Target: the cytotoxic translational repressor of a bacterial toxin-antitoxin stability system (the chain may be one domain of it): MTWVVYLPKRLVKEISKLPQEIQHHLESLIDDLEVAGPTRGDWPNYSKLSNGHHHCHLSYSHVAVWFVTDKKIKLIEVTYVGSRKDTPY

Starting nanobody, numbered sequentially along the chain: QVQLVESGGGLVQAGGSLRLSCAASGRTFDINAMGWFRQAPGKERESVAAIFLSLPFTHYADSVKGRFTISRDNSKNTVYLQMNSLKPEDTAVYYCAAVTEVVRGLVEFVDYWGQGTQVTVSS

Folding the sequences together gives this model.
Amino acid sequence: MTWVVYLPKRLVKEISKLPQEIQHHLESLIDDLEVAGPTRGDWPNYSKLSNGHHHCHLSYSHVAVWFVTDKKIKLIEVTYVGSRKDTPY
Amino acid sequence: QVQLVESGGGLVQAGGSLRLSCAASGRTFDINAMGWFRQAPGKERESVAAIFLSLPFTHYADSVKGRFTISRDNSKNTVYLQMNSLKPEDTAVYYCAAVTEVVRGLVEFVDYWGQGTQVTVSS
């Protein structure tokens, strides 16, 4: 059963301002999340943080963070996409 | 309120092509993605294709990849589904869908549905 990835509207606006390369890397990450789930050790600098959020690099300068919102329906929410320097995690 | 109006359905021979259109009107500013679902008699409604309006993201069901192309007209809030190499298995009612949150492929997250357009592919 595939996973569902939720990208909040507030993030969509911010992501649209990022370099197109970063947007395409994010699309690839979302595809992988949908197919194979929240553990993405196949992505650069992947780690599961102590607060339950998952993190990886989309590039040298940008990261993505996501969280499993509901295991029963396999729901993942992307909670941050942006500069590595500004990550709240 | 958003209204979605589909057009372009009909009867076509196997191997043929159709182009579906979906025009969104009303309070369309909040729409982040649009797409197409289909439902054959006795089956669950399934995702066919989706396109994001603010990001360069598209999605296709495996059964239609390489045959169907989703596109949009940025100036009109209109999306299109070009359906080539049609098969009898593609026969269904095709529904336009619009979402305000970006969640791909789930019926429960669709905010607005069109009324549907019948596509019938004869052998």
């Amino acid at each position: 059963m595939t996973w569902v990835v939720y990208l909040p509207k507030r993030l969509v606006k911010e992501i649209s301002k990022l370099p197109q390369e970063i947007q395409h890397h994010l699309e690839s990450l979302i595809d992988d999340l949908e197919v194979a789930g929240p553990t993405r050790g196949d992505w650069p600098n992947y780690s599961k943080l102590s607060n339950g959020h998952h993190h990886c690099h989309l590039s040298y300068s940008h990261v993505a963070v996501w969280f499993v919102t509901d295991k029963k329906i396999k729901l993942i929410e992307v909670t941050y996409v942006g500069s590595r320097k500004d990550t709240p995690y | 309120q958003v209204q979605l109006v589909e057009s372009g359905g009909g009867l076509v021979q196997a191997g043929g092509s159709l182009r579906l259109s979906c025009a969104a009107s009303g309070r369309t500013f909040d729409i982040n993605a649009m797409g197409w679902f289909r439902q054959a008699p006795g089956k669950e409604r399934e995702s066919v294709a989706a396109i994001f309006l603010s990001l360069p993201f598209t999605h296709y069901a495996d059964s239609v990849k390489g045959r169907f192309t989703i596109s949009r007209d940025n100036s009109k809030n209109t999306v299109y589904l070009q359906m080539n190499s049609l098969k009898p298995e593609d026969t269904a009612v095709y529904y336009c869908a619009a979402v305000t949150e970006v969640v791909r492929g789930l019926v429960e997250f669709v905010d607005y549905w069109g009324q549907g357009t019948q596509v019938t592919v004869s052998s």

Nothing here was tested at the bench: the structures and the outcomes alike are computed.

### Round 1: E101I/R104N

Two CDR3 mutations, E101I and R104N, went in together, and the result ranked worse than the starting design, which stayed the current lead. Binder E101 had packed on target Y6, hydrogen-bonded to it, and reached the backbone of target K9 with its side chain. Binder R104 had held salt bridges to target D31 and E34. No trustworthy placement came out for either new residue. Both mutations removed a charge, and asparagine cannot form a salt bridge, which probably mattered, though the two effects can't be separated.

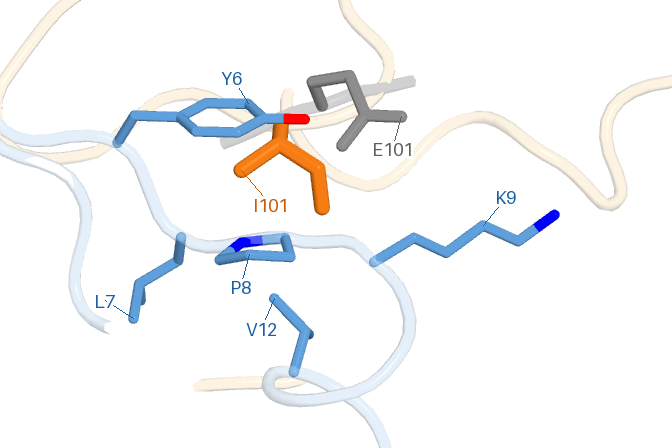
Close-up of E101I, with the old side chain in gray, the new one in orange and target residues, including Y6 and K9, in blue. These views use one predicted model apiece and draw its polar contacts as dashes; the description keeps to bonds found in a majority of the models.

### Round 2: S54L/F57I

In CDR2, S54L and F57I were tried as a pair. The modelled interface deteriorated, so neither was kept. S54 had only grazed target V12 and S16, while F57 lay against target Q23, L26 and E27. The model gave no dependable position for the replacements. Isoleucine is greasy but lacks an aromatic ring, so a poorer fit at 57 is a plausible reason; the contribution of S54L is unknown.

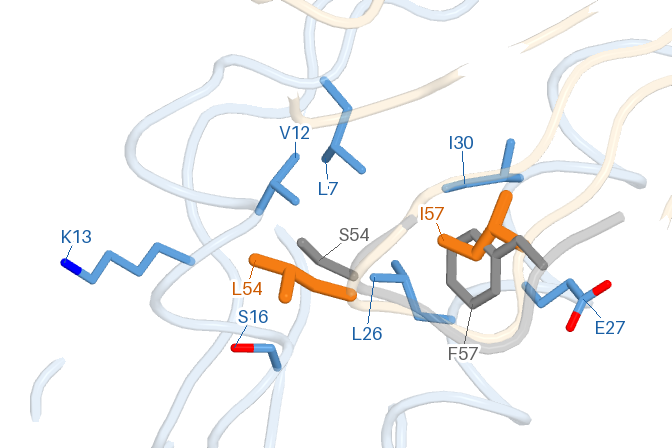
Close-up of S54L and F57I, with target residues including V12, L26 and E27.

### Round 3: L55E/L106I

This round joined L55E in CDR2 to L106I in CDR3, and the pair was expected to be a weaker binder than the current lead, which stood unchanged. L55 had packed on target V12, I15 and S16, and L106 on target V4. Where the new side chains would sit remained unclear. Glutamate puts a negative charge where a nonpolar side chain had met V12 and I15, a likely penalty, although L106I may have added to it.

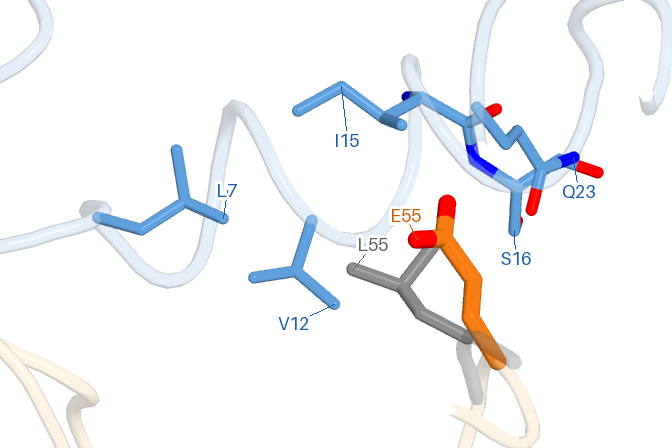
Close-up of L55E, the variant laid onto the earlier design's pose, with target residues including V12, I15 and S16.

### Round 4: L55M/F57L

L55M and F57L, both in CDR2, came next. The modelled interaction got weaker, and the lead was retained. The old residues covered neighboring stretches of the target: L55 on V12, I15 and S16, F57 on Q23, L26 and E27. Both replacements are hydrophobic, so greasiness alone was evidently not enough. The loss of the aromatic ring at 57 may have hurt, but the uncertain pose can't divide the blame.

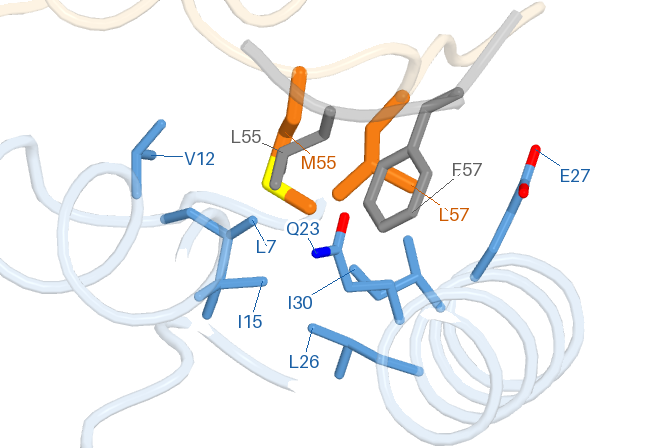
Close-up of L55M and F57L, with target residues including V12, I15, L26 and E27.

### Round 5: F57L/V103L

F57L returned, this time beside V103L in CDR3, and again the design ranked worse and was dropped. F57 had packed on target Q23, L26 and E27; V103 had touched target V4 and Y6. Neither leucine could be placed with confidence. Leucine is smaller than phenylalanine and has no ring, which might explain lost cover at 57, while the larger side chain at 103 is an equally open suspect.

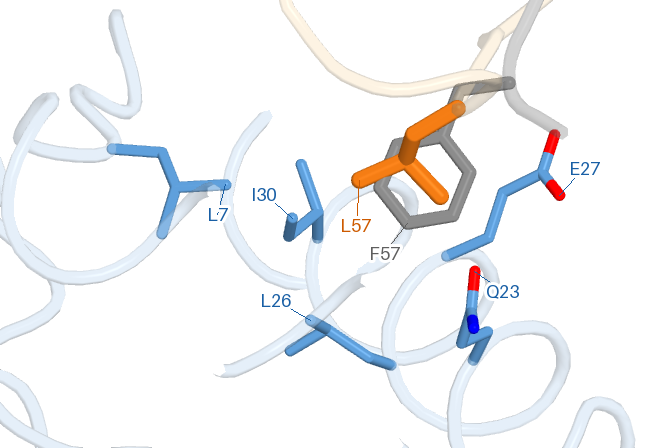
Close-up of F57L, with target residues including Q23, L26 and E27.

### Round 6: V99R/G105R

Two arginines were introduced in CDR3, V99R and G105R. The modelled interface improved, and both mutations were carried forward in a new current lead. Glycine 105 had made no steady contact; R105 hydrogen-bonded to target T2 and to the backbone of target W3. Position 99 had no steady target contact before or after. Binder D30 lost its salt bridge with target K9, so the gain came despite a cost. The long, polar arginine at 105 probably helped, but V99R was never tested apart from it.

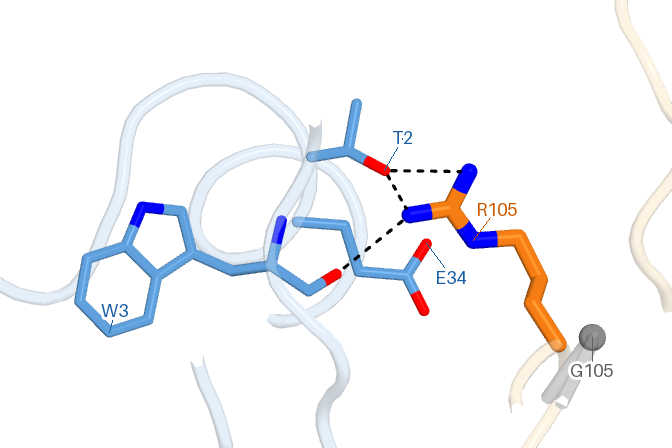
Close-up of G105R, with target residues T2, W3 and E34.

### Round 7: V102I

V102I was a single CDR3 mutation, and it ranked worse than the current lead, so V102 stayed. That valine shared a backbone-to-backbone hydrogen bond with target L7 and packed on target L7 and V12. The isoleucine had no reliable modelled position. The two side chains are alike in polarity, so the extra bulk is the likeliest culprit, which would suggest little spare room here.

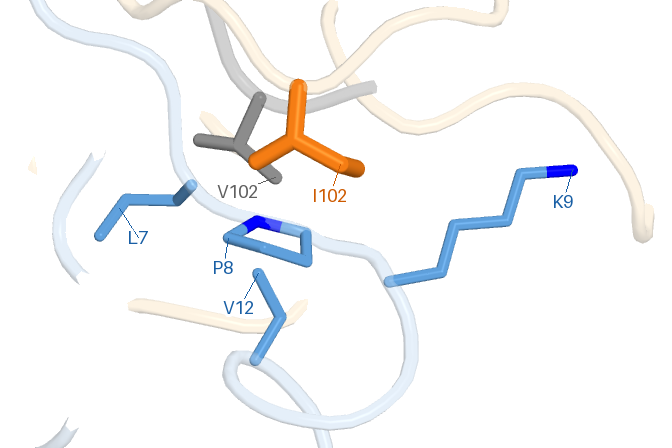
Close-up of V102I, with target residues L7, P8, K9 and V12.

### Round 8: S54K

S54K was tested alone in CDR2, and the modelled interaction got much weaker. The lead kept its serine, which made only slight contact with target V12 and S16. Lysine is far longer and positively charged, but the model couldn't say with any certainty where it would go. With so little contact at stake before the change, the contacts don't explain so large a drop.

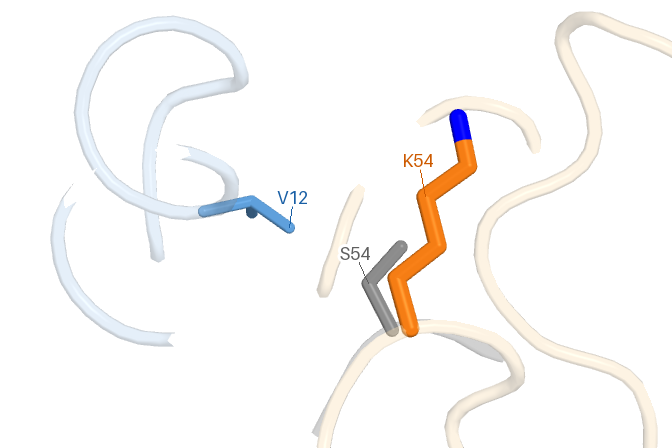
Close-up of S54K, with target residue V12.

### Round 9: V102K/L106F

V102K and L106F, both in CDR3, were expected to make a far weaker binder, and neither was adopted. V102 had its backbone pairing with target L7 and its packing on target L7 and V12; L106 sat against target V4. The variant's own arrangement was too uncertain to read. A charged lysine is a poor match for the nonpolar L7 and V12, a probable reason, with the share due to L106F unresolved.

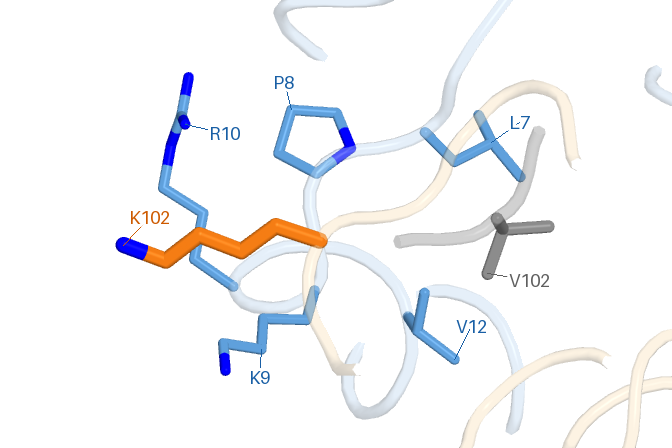
Close-up of V102K, the variant laid onto the earlier design's pose, with target residues including L7, K9 and V12.

### Round 10: P56F/E101G

P56F in CDR2 was combined with E101G in CDR3. The modelled interface deteriorated badly, and the current lead carried on. P56 had packed on target Q23 and H24. E101 had packed on target Y6, and its side chain had hydrogen-bonded to the backbone of target K9. Glycine has no side chain with which to do either job, which likely contributed, but the bulkier phenylalanine could also be at fault.

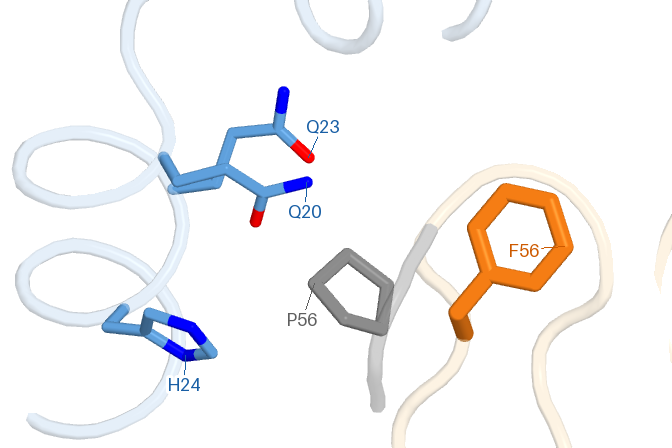
Close-up of P56F, the variant laid onto the earlier design's pose, with target residues Q20, Q23 and H24.

### Round 11: R104Y/F109R

With R104Y and F109R, both in CDR3, the design ranked worse and was set aside. Y104 was not short of contacts: it packed on target I30, D31 and E34, hydrogen-bonded to D31, and paired backbone to backbone with target V5. What it lost was R104's salt bridges to D31 and E34, since tyrosine carries no positive charge. That may outweigh the new contacts. F109R also gave up packing on target L75, so the blame stays shared.

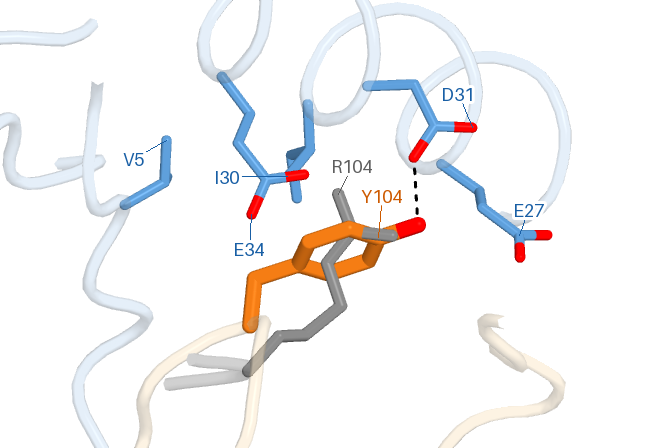
Close-up of R104Y, with target residues V5, E27, I30, D31 and E34.

### Round 12: L55Y/V102I

L55Y in CDR2 was paired with V102I, already seen alone in CDR3. The pair was expected to be a much weaker binder, so L55 and V102 both stayed. L55 packed on target V12, I15 and S16, and V102 on target L7 and V12. The new residues could not be located reliably. V102I had done harm by itself, but the drop here was larger; tyrosine's size and polar hydroxyl may suit the L55 site badly.

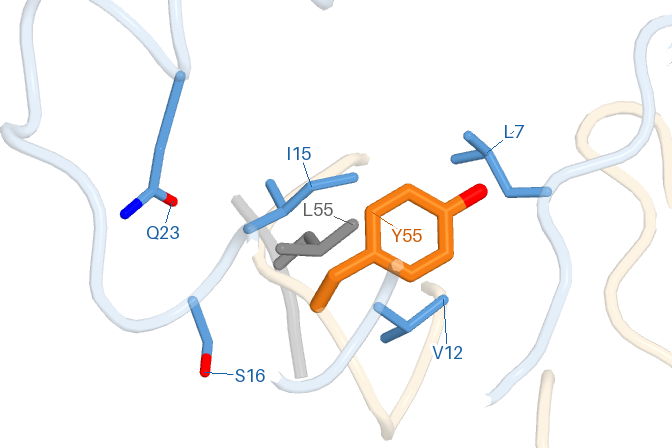
Close-up of L55Y, with target residues including V12, I15 and S16.

### Round 13: F52L/S54K

S54K was tried again, now with F52L, also in CDR2. This design ranked better and became the current lead, carrying both mutations. K54 packed on target V12, where the serine had made only passing contact, and L52 grazed target L7. Binder F57 gained target I30, while P56 lost Q23 and H24 and L106 lost V4. S54K alone had been far worse in this same background, so it was F52L that made the difference. One possible reason is that the smaller leucine gave the lysine room.

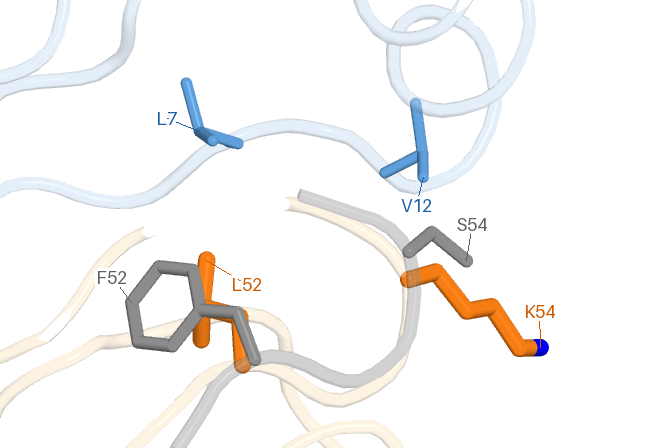
Close-up of F52L and S54K, with target residues L7 and V12.

### Round 14: K54Y/L55V

K54Y and L55V changed adjacent CDR2 residues, and the modelled interaction got weaker, so the lead kept K54 and L55. Y54 made only light contact with target V12 and S16, where K54 had packed on V12. V55 still met target I15 and S16 but lost V12. Valine is shorter than leucine, which fits its reduced reach. Both mutations thinned the cover over V12, so neither can be singled out.

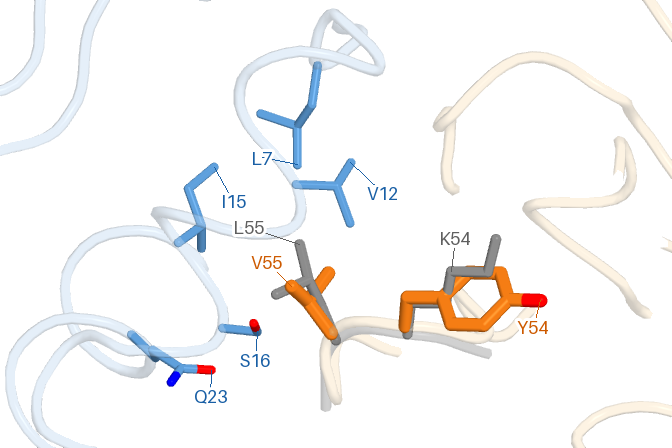
Close-up of K54Y and L55V, with target residues including V12, I15 and S16.

### Round 15: N32E/V107G

N32E in CDR1 and V107G in CDR3 together improved the modelled interface, and both entered the new current lead. N32 had made slight contact with target K9; E32 packed on it. A negative glutamate beside a positive lysine is a favorable pairing of charges, the probable benefit, although no salt bridge was modelled. Position 107 had no steady target contact either way, and its own effect is unknown.

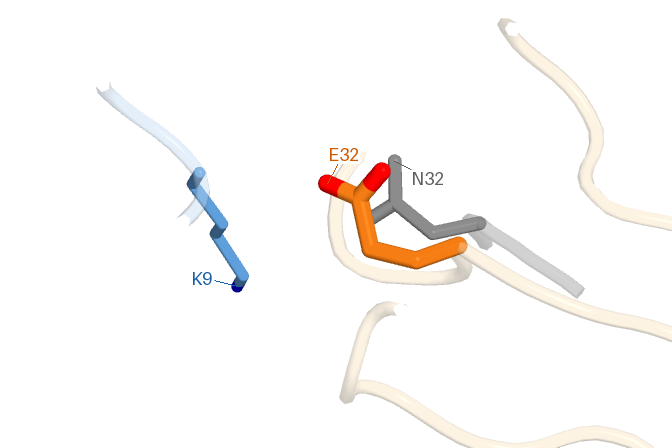
Close-up of N32E, with target residue K9.

### Round 16: A33T

A33T, a lone CDR1 mutation, ranked better than the current lead and replaced it. Neither the alanine nor the threonine made a steady contact with the target, so the interface offers no explanation. An indirect effect within the nanobody is possible, but nothing in the contacts shows one.

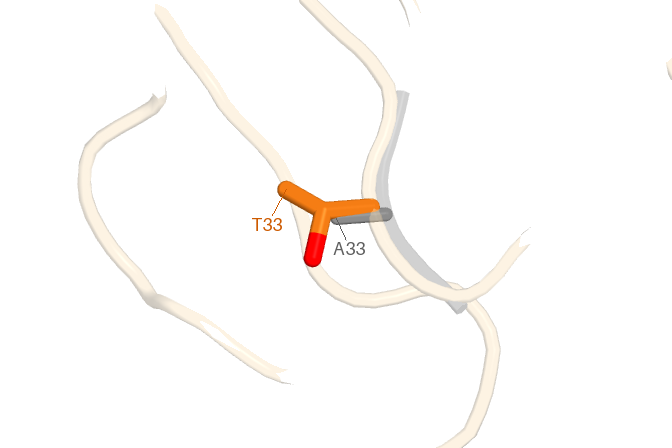
Close-up of A33T, with no target residue close enough to be drawn.

### Round 17: T58A/V102S

T58A in CDR2 and V102S in CDR3 were expected to give a weaker binder, and the lead was left as it was. A58 kept the backbone hydrogen bond to target E27. S102 kept its backbone pairing and packing with target L7 but lost V12, perhaps because serine is small and polar. Binder T100 also lost its backbone hydrogen bond to target K9. New contacts, F57 on L7 and an R104 salt bridge with E27, did not make up the difference.

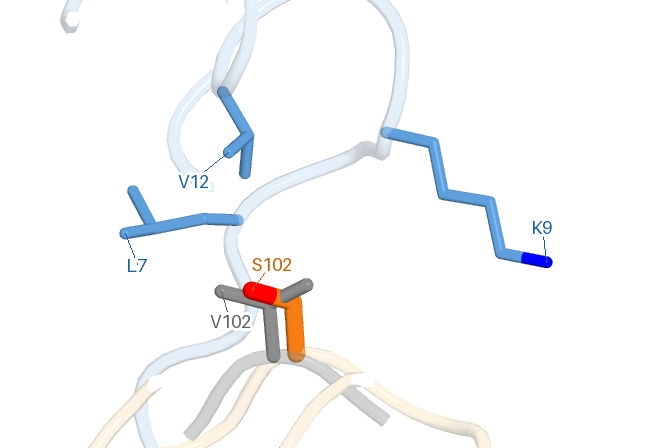
Close-up of V102S, with target residues L7, K9 and V12.

### Round 18: L55A/F57L

L55A and F57L trimmed two CDR2 side chains, and the modelled interface deteriorated sharply, so both were rejected. A55 touched only target S16, losing V12 and I15. L57 kept only E27, losing Q23, L26 and I30. Binder K54 also came away from V12. P56 regained Q23 and R104 picked up I30, but that was small compensation. Smaller side chains simply cover less surface, the likely reason.

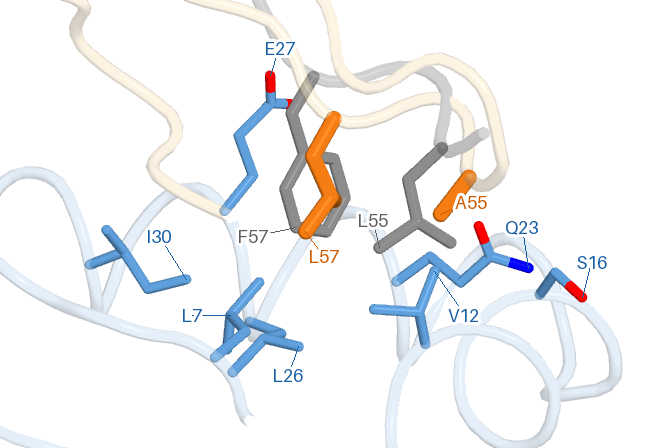
Close-up of L55A and F57L, with target residues including V12, S16, L26 and I30.

### The final design

The overall best was the lead from round 16, carrying N32E, A33T, F52L, S54K, V99R, G105R and V107G. It ranked far better than the starting design, with a confidently predicted interface.

Final nanobody: QVQLVESGGGLVQAGGSLRLSCAASGRTFDIETMGWFRQAPGKERESVAAILLKLPFTHYADSVKGRFTISRDNSKNTVYLQMNSLKPEDTAVYYCAARTEVVRRLGEFVDYWGQGTQVTVSS

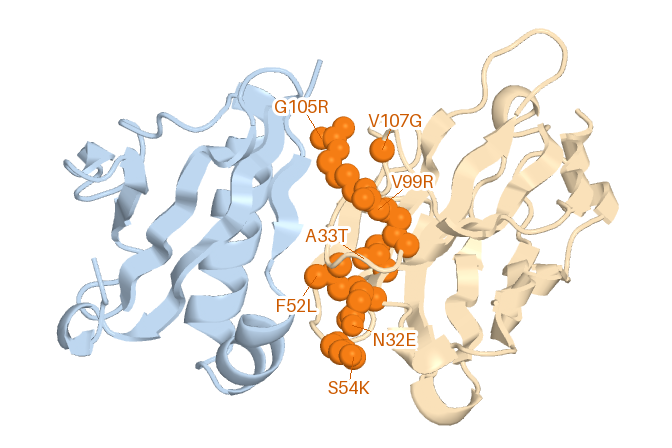
The whole final complex, target in pale blue and binder in pale orange, with side chains that differ from the start as orange spheres.

### What this target wants from a binder

The predictions favor a nonpolar center. Leucine at 55 covers target V12, I15 and S16; E, M, Y, V and A all ranked worse there, though always alongside another mutation. Phenylalanine at 57 covers Q23, L26, E27 and I30, and every design with leucine or isoleucine instead fell back, again never in isolation. Valine at 102 suits L7 and V12: isoleucine failed alone, while lysine and serine failed in pairs.

Around that center, charge seems to count. Arginine at 104 answers target D31 and E34, and both replacements without its charge came in losing pairs. Arginine at 105 reaches T2 and, in the final model, also forms a salt bridge with E34. An acidic residue at 32 suits K9. Lysine at 54 can pack on V12, but was predicted to help only with leucine at 52.

The predictions advise against shrinking 55 or 57, putting charge at 55 or 102, or neutralizing 104. They also caution that a mutation's value can depend on its neighbors, and that some gains, such as A33T, have no visible cause at the interface.